The target is a porin family protein from Chlorobiaceae.

Target sequence: MIFPLLAAACFSMPVLAHASSNPYVSVSGGPGLMTNSTVNNASGWATYKTGYLINAAVGLKTDYARIEAEVGYHNNNLDTWGPAPAISGSSISMWTFMANGYIDYTIKDLEIAPYLMAGLGLAAVQGNDTSTTKNDSVLAWQLGAGISFKASEKVSIDLGYRYFAAGDAKLDADTFSISSHNIIAGIRYEL

Starting nanobody (numbered sequentially, without an antibody scheme): QVQLVESGGGLVQAGGSLRLSCAASGFTGNIIFLRWYRQAPGKEREWVAAIEYDSGTTYYADSVKGRFTISRDNAKNTVYLQMNSLKPEDTAVYYCNVMAEDPSGYSVDYWGQGTQVTVSA

The predicted pose of the binder on its target:
Amino acid sequence: MIFPLLAAACFSMPVLAHASSNPYVSVSGGPGLMTNSTVNNASGWATYKTGYLINAAVGLKTDYARIEAEVGYHNNNLDTWGPAPAISGSSISMWTFMANGYIDYTIKDLEIAPYLMAGLGLAAVQGNDTSTTKNDSVLAWQLGAGISFKASEKVSIDLGYRYFAAGDAKLDADTFSISSHNIIAGIRYEL
Amino acid sequence: QVQLVESGGGLVQAGGSLRLSCAASGFTGNIIFLRWYRQAPGKEREWVAAIEYDSGTTYYADSVKGRFTISRDNAKNTVYLQMNSLKPEDTAVYYCNVMAEDPSGYSVDYWGQGTQVTVSA
Repeated sequence: MIFPLLAAACFSMPVLAHASSNPYVSVSGGPGLMTNSTVNNASGWATYKTGYLINAAVGLKTDYARIEAEVGYHNNNLDTWGPAPAISGSSISMWTFMANGYIDYTIKDLEIAPYLMAGLGLAAVQGNDTSTTKNDSVLAWQLGAGISFKASEKVSIDLGYRYFAAGDAKLDADTFSISSHNIIAGIRYEL
Repeated sequence: QVQLVESGGGLVQAGGSLRLSCAASGFTGNIIFLRWYRQAPGKEREWVAAIEYDSGTTYYADSVKGRFTISRDNAKNTVYLQMNSLKPEDTAVYYCNVMAEDPSGYSVDYWGQGTQVTVSA
């Protein structure tokens, strides 16, 4: 029920639709620092190496807000499984499909705008090893904060931090907890 | 402050036995594993054995299964590695390790200074 929250924030859609809005596209990415997973109630059972994420998004921007649809890809190789090094080539990867909202705080006379963001969506989680690939789709959410720099009339550069979390993924017989601290750098182009 | 002190290393002939001890002090936090690692000259540090802090379940690298036994004495805060049927390829510095999980959900490893084990042909 995402739309009633946005519609409640938008309340009377005709009133919000009269606000000036600019469509944009963006690409972004950076390192992903996946936290240890609890596997089948065993804390710290899966640990990860630093990974990466890459996102593409389309959205609408007003003076203080952005709403966007985002597709992302995250990948983290496993570091350990239980007490031992993980099997070489083992990884967790995700395709994410997120609806994000941003609040941009425009500071007069400055080319910078701090922002806060939140998103909801789905994560299609893949567990990979040398012989098999296992999949599950789970609800996902994220919260973030950062700074937007206006580089030109149509180009902005976003830098930020996001905390990403998903529901527990069932990969075959195992249940994994999923969360990550992500650092994001991106380019946003107003259409 | 967590401190891990290994002892029991030395020189032994192939086929012999040694028992390593790791005295631990200053533990705080959520301990997950107590482990032994080893590092031979010119090689990377490798995992040897582990025991789960809560359950006591033991795990071994394939190269030492059936020859080495990890155990612990919680009353003395001590972890042991009984090494039997030693081979020259077991020659290494042996390290005690504690893996804990911090509140942010990441691993924190605590390491001893190591004890030398040398197995002569």

Nothing here has been measured: all structures and all effects on binding are computed predictions.

## Round 1: R35F

The binder's R35, in CDR1, rests against target P83 and hydrogen-bonds to its backbone. R35F replaces it with an aromatic ring. In a word, the prediction is worse, and by a wide margin. The variant has no reliable placement on the target. This site may need arginine's flexible reach and polar tip. The starting design remains the running best.

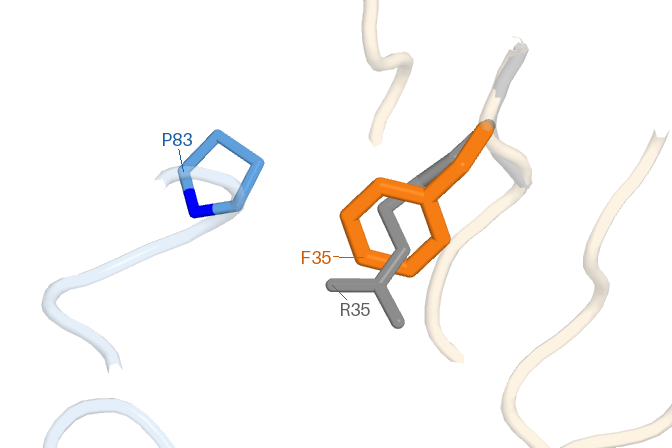
R35F beside target P83, overlaid on the earlier pose, with the old side chain gray, the new one orange and target residues blue. Dashes in these pictures mark polar contacts in a single prediction; the text follows the consensus of the predictions, so the two can differ.

## Round 2: F33W

The binder's F33, also in CDR1, lies against target W45, G82 and P83. After F33W, the binder is predicted to hold on more tightly than the running best does. Tryptophan keeps those contacts and adds a hydrogen bond to the G82 backbone, though binder R35 loses its packing against P83. The indole probably helps by offering both a broad face and an NH donor. F33W is carried forward.

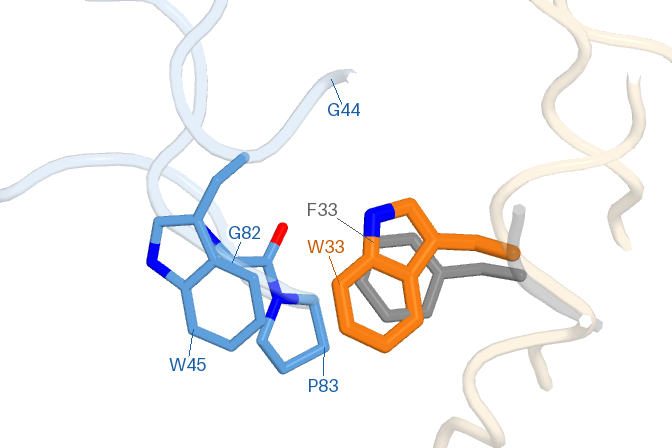
F33W with target G44, W45, G82 and P83.

## Round 3: I32N, E101R, S104Y

In CDR1, I32 touches target S43. In CDR3, E101 contacts and hydrogen-bonds to target N36, while S104 grazes target T35 and H181. If all three mutations are made, the binder is expected to bind far worse. No dependable complex emerges. Reversing the charge at 101 is a plausible cause, but the effects cannot be separated, and the set is dropped.

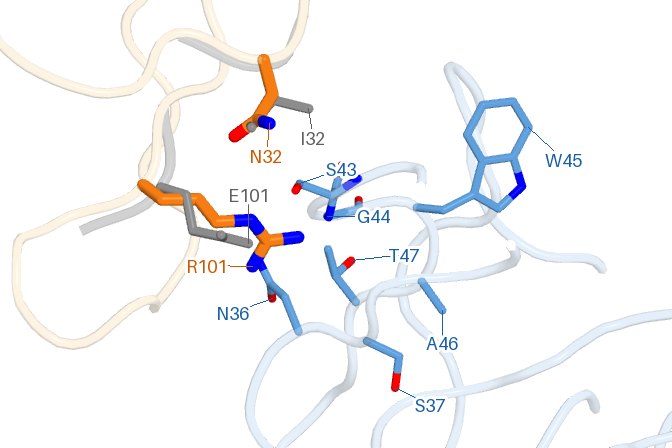
E101R and I32N near target N36, S43 and G44, overlaid on the earlier pose.

## Round 4: Y59K

The binder's Y59, in CDR2, sits against target W45 and P83. Under Y59K, predicted binding is much worse, and the binder's position becomes uncertain. Lysine brings a charge to a largely nonpolar patch, which likely suits it poorly. Y59 stays.

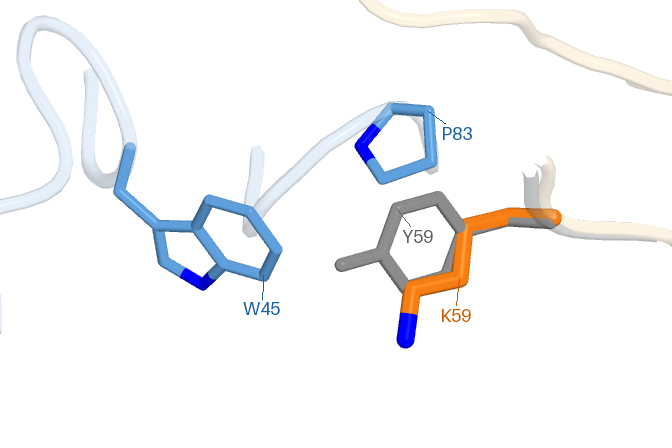
Y59K with target W45 and P83.

## Round 5: Y59V, G105S, S107H

Y59 covers target W45 and P83. In CDR3, G105 makes a backbone-to-backbone hydrogen bond with target N36, and S107 also hydrogen-bonds to N36. Against the running best, this combination is predicted to be far weaker. It yields no trustworthy pose. Valine may be too short, or the larger CDR3 side chains may crowd N36. No single mutation can be blamed, and none is kept.

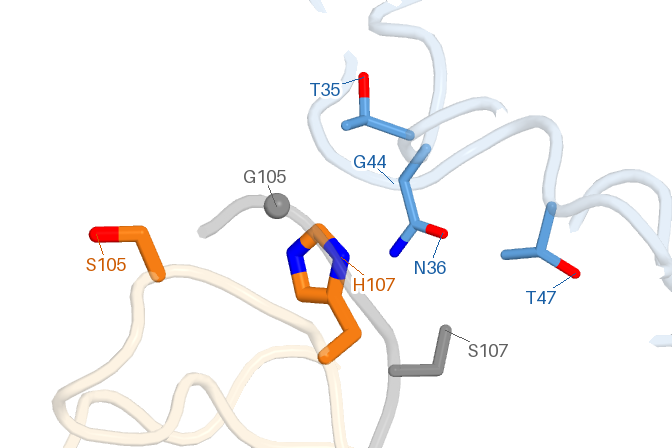
S107H and G105S near target T35, N36, G44 and T47, overlaid on the earlier pose.

## Round 6: Y106S

The binder's Y106, in CDR3, spreads across target L33, M34, T35 and H181 and hydrogen-bonds to the L33 backbone. Y106S comes in as a large predicted regression from the running best, with no settled binding mode. Serine retains a hydroxyl, but presumably cannot replace the ring's reach or surface. Y106 stays.

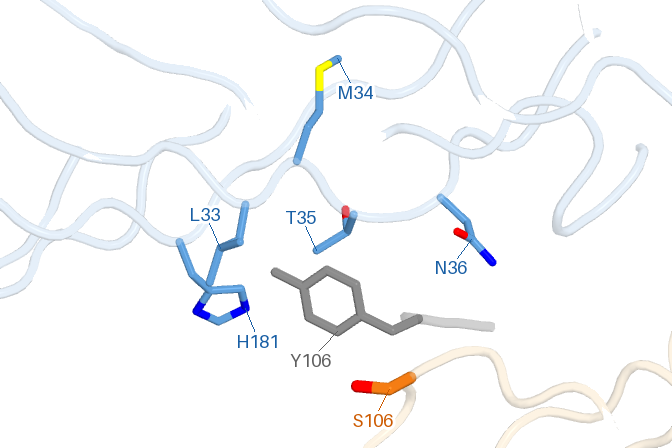
Y106S near target L33, M34, T35 and H181, overlaid on the earlier pose.

## Round 7: R35L

R35L puts leucine in place of the arginine that hydrogen-bonds to the backbone of target P83. The short verdict on predicted binding is much worse. The variant cannot be placed with confidence. Both an aromatic and an aliphatic replacement have now failed, suggesting that hydrophobic bulk cannot stand in for this long, charged side chain. R35 is retained.

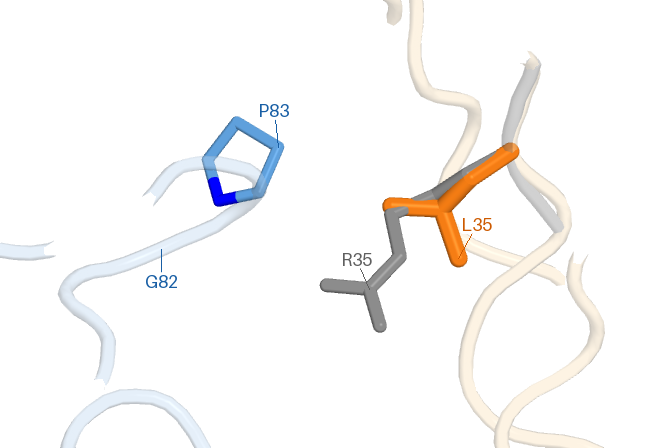
R35L near target G82 and P83, overlaid on the earlier pose.

## Round 8: I32L

The binder's I32 leans on target S43. After I32L, the modelled grip is looser than that of the running best. Leucine touches target G44 instead, while binder framework residue W47 gains contact with target P85 and a hydrogen bond to the P83 backbone. These gains do not explain the decline, though isoleucine's branching close to the backbone may better support CDR1. The mutation is dropped.

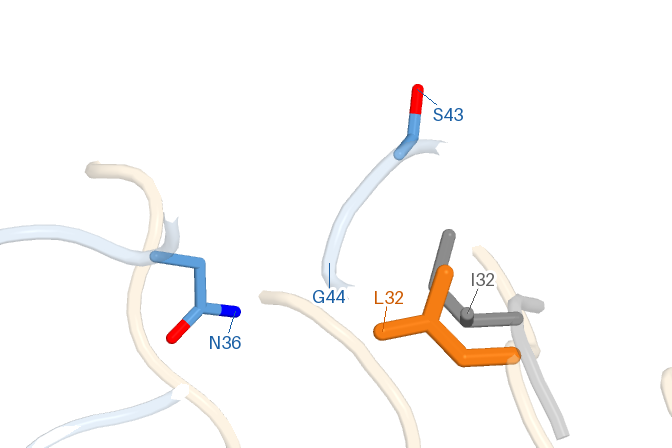
I32L with target N36, S43 and G44.

## Round 9: M99N

The binder's M99, in CDR3, only brushes target N36, G44 and T47. With M99N, the binder is expected to bind far worse, and no convincing pose is found. Such light contacts do not account for so large a loss. Methionine may fill space that supports the binder's loops, something a shorter, polar asparagine would do poorly. M99 stays.

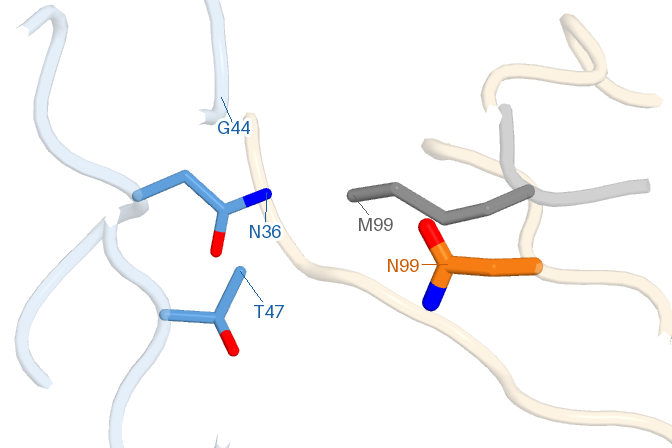
M99N with target N36, G44 and T47.

## Round 10: W33I, Y59I, S104Q

Binder residues W33 and Y59 both meet target W45 and P83, and W33 also touches and hydrogen-bonds to G82. S104 lies at the fringe, by target T35 and H181. Under these three mutations, computed binding is far worse, with no well-defined complex. Replacing two rings with short, branched side chains may strip too much from one patch, although S104Q could contribute. The set is discarded.

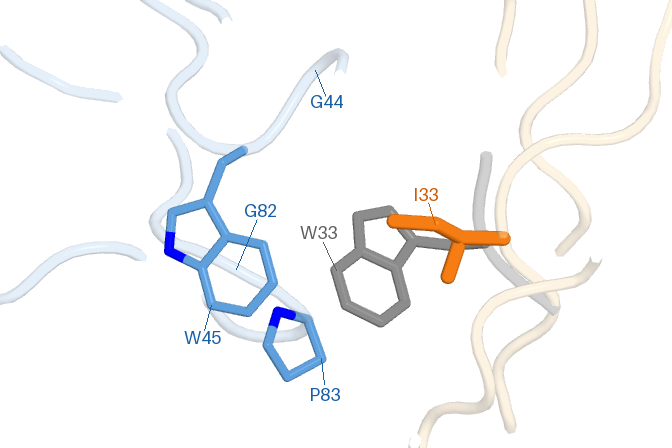
W33I near target G44, W45, G82 and P83, overlaid on the earlier pose.

## Round 11: E101H, S104R, G105N

All three mutations fall in CDR3. E101 and the G105 backbone hydrogen-bond to target N36, and S104 skims target T35 and H181. Compared with the running best, the variant is predicted to be much weaker. Its placement is unresolved. Altering two partners of N36 while enlarging 104 may disrupt the loop's fit, but the individual effects are unknown. None is carried forward.

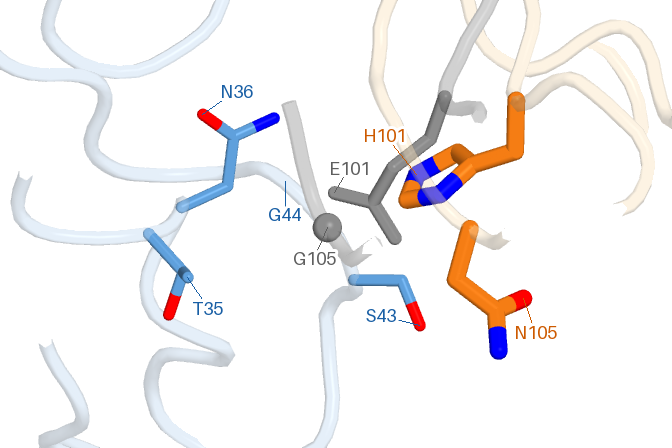
G105N and E101H near target T35, N36, S43 and G44, overlaid on the earlier pose.

## Round 12: A50G

The binder's A50, in CDR2, makes only glancing contact with target P83. A50G registers as a predicted improvement on the running best. Glycine has no steady contact of its own, but binder R35 regains its packing against P83. Removing the methyl group may give the proline and arginine room to settle together. The running best now carries F33W and A50G.

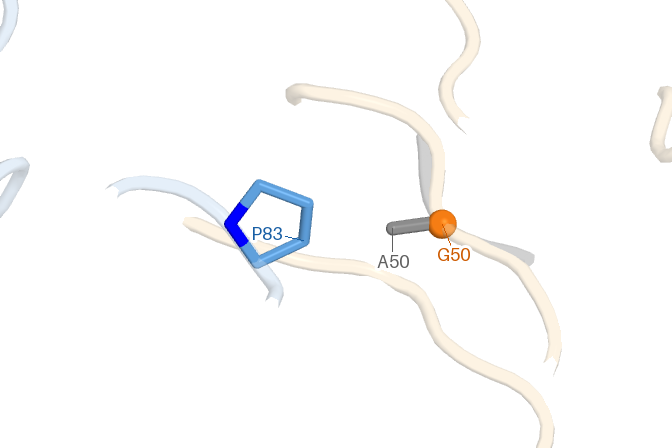
A50G beside target P83.

## Round 13: I32N

I32N is now tried alone, at the CDR1 position that rests on target S43. Summed up in a word, the prediction is worse. Asparagine trades that packing for a hydrogen bond to the S43 backbone. A bond that must compete with water may not repay the loss of isoleucine's shape, which leucine also failed to replace. I32 stays.

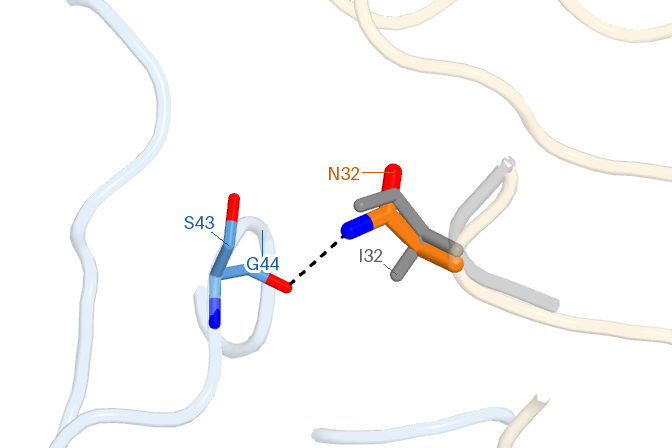
I32N with target S43 and G44.

## Round 14: Y106Q

Y106 lies against target L33, T35 and H181 and hydrogen-bonds to the L33 backbone. After Y106Q, the binder is predicted to hold on far more loosely than the running best does. Glutamine touches L33 and hydrogen-bonds to the L33 and M34 backbones, and binder S104 gains a backbone hydrogen bond to H181. However, packing against T35 and H181 disappears, as does binder I32's contact with target S43. As with serine, the missing ring surface is the likely problem. Tyrosine is kept.

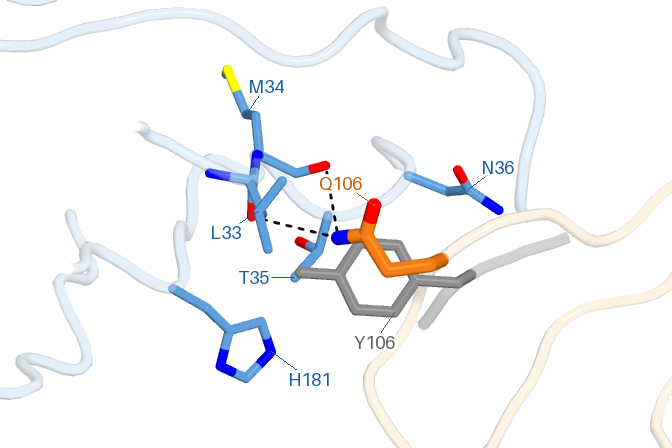
Y106Q with target L33, M34, T35, N36 and H181.

## Round 15: E101S

The binder's E101 hydrogen-bonds to target N36. If it becomes serine, binding is expected to be much worse. S101 makes no lasting target contact. Binder S107 also loses its hydrogen bond to N36, and I32 comes away from target S43. Glutamate therefore seems to organize neighboring contacts as well as making its own. The mutation is not kept.

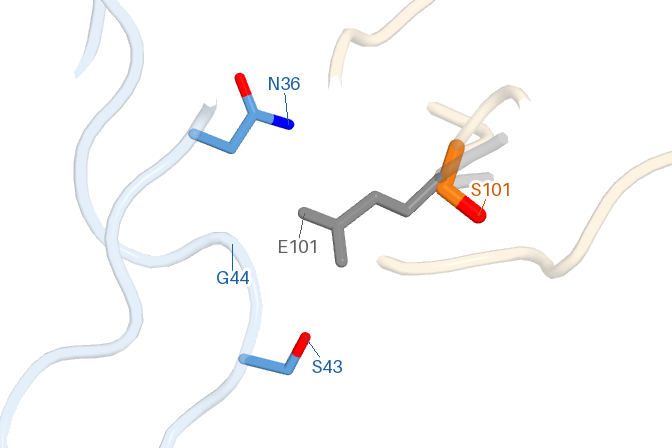
E101S with target N36, S43 and G44.

## Round 16: E101Y

E101Y gives the same partner of target N36 a large aromatic side chain. Under this mutation, predicted binding is far worse, and no credible pose remains. Since both a small and a large hydroxyl-bearing residue fail, the site probably favors glutamate's particular reach and carboxylate. E101 stays.

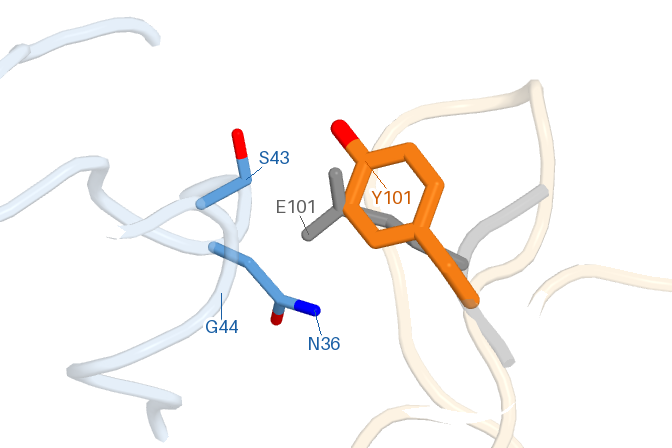
E101Y near target N36, S43 and G44, overlaid on the earlier pose.

## Round 17: W33F, Y59M, S104G

W33 lies against target W45, G82 and P83, Y59 against W45 and P83, and S104 only lightly against T35 and H181. Set against the running best, the triple mutant is predicted to be stronger, and it is carried forward.

The restored F33 keeps tryptophan's packing partners and adds target G44. M59 leaves W45 to cover P83 and A84, while G104 remains at the fringe. Binder I32 shifts from target S43 to G44, and binder W47 gains contact with P85 and a hydrogen bond to the P83 backbone. R35 loses its bond to that backbone, so that bond alone is unlikely to explain arginine's value. Flexible, nonpolar methionine may let the P83 loop settle differently, but no mutation can be credited individually.

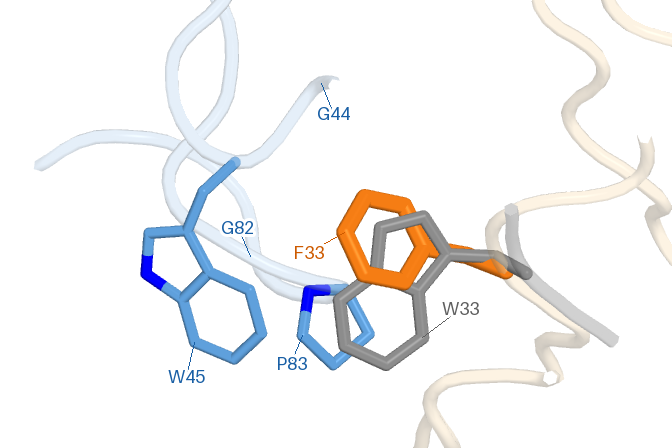
W33F with target G44, W45, G82 and P83.

## The resulting design

The round 17 design is the overall best. It differs from the start by A50G, Y59M and S104G, and is predicted to bind far better, with a confidently modelled interface.

Final sequence: QVQLVESGGGLVQAGGSLRLSCAASGFTGNIIFLRWYRQAPGKEREWVAGIEYDSGTTMYADSVKGRFTISRDNAKNTVYLQMNSLKPEDTAVYYCNVMAEDPGGYSVDYWGQGTQVTVSA

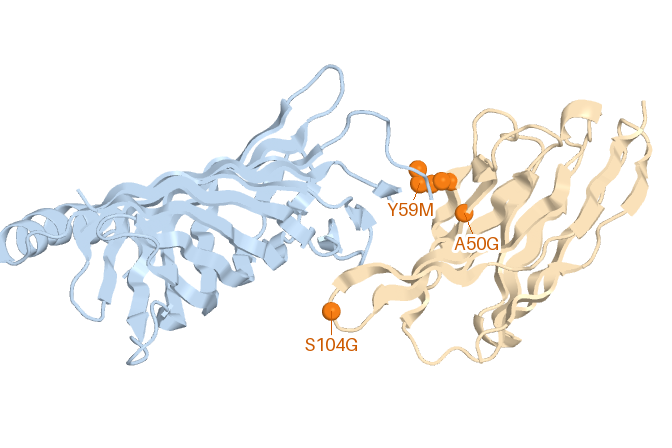
The whole final complex, with the target pale blue, the binder pale orange and the side chains that differ from the start as orange spheres.

## What this target wants

At target W45 and the G82–P85 loop, the predictions favor close packing. Binder position 33 suits an aromatic ring: tryptophan wins as a single mutation, while phenylalanine serves in the final combination. Position 59 accommodates tyrosine or, in that combination, methionine, but lysine is disfavored. Glycine at 50 and arginine at 35 are preferred beside target P83. Binder W47 also meets this loop, and binder E52 and T57 touch target W45, though these three are never mutated.

At target N36, the predictions favor a polar network built on binder E101, which finally bonds to target S43 as well. The G105 backbone and S107 complete it, although neither position is varied alone. Next to them, binder Y106 supplies a ring across target L33, M34, T35 and H181. Isoleucine is preferred at 32 and methionine at 99, despite their modest contacts.

The predictions argue against hydrophobic replacements for R35, against swapping E101 for serine or tyrosine, and against giving up packing at 32 or 106 for extra hydrogen bonds.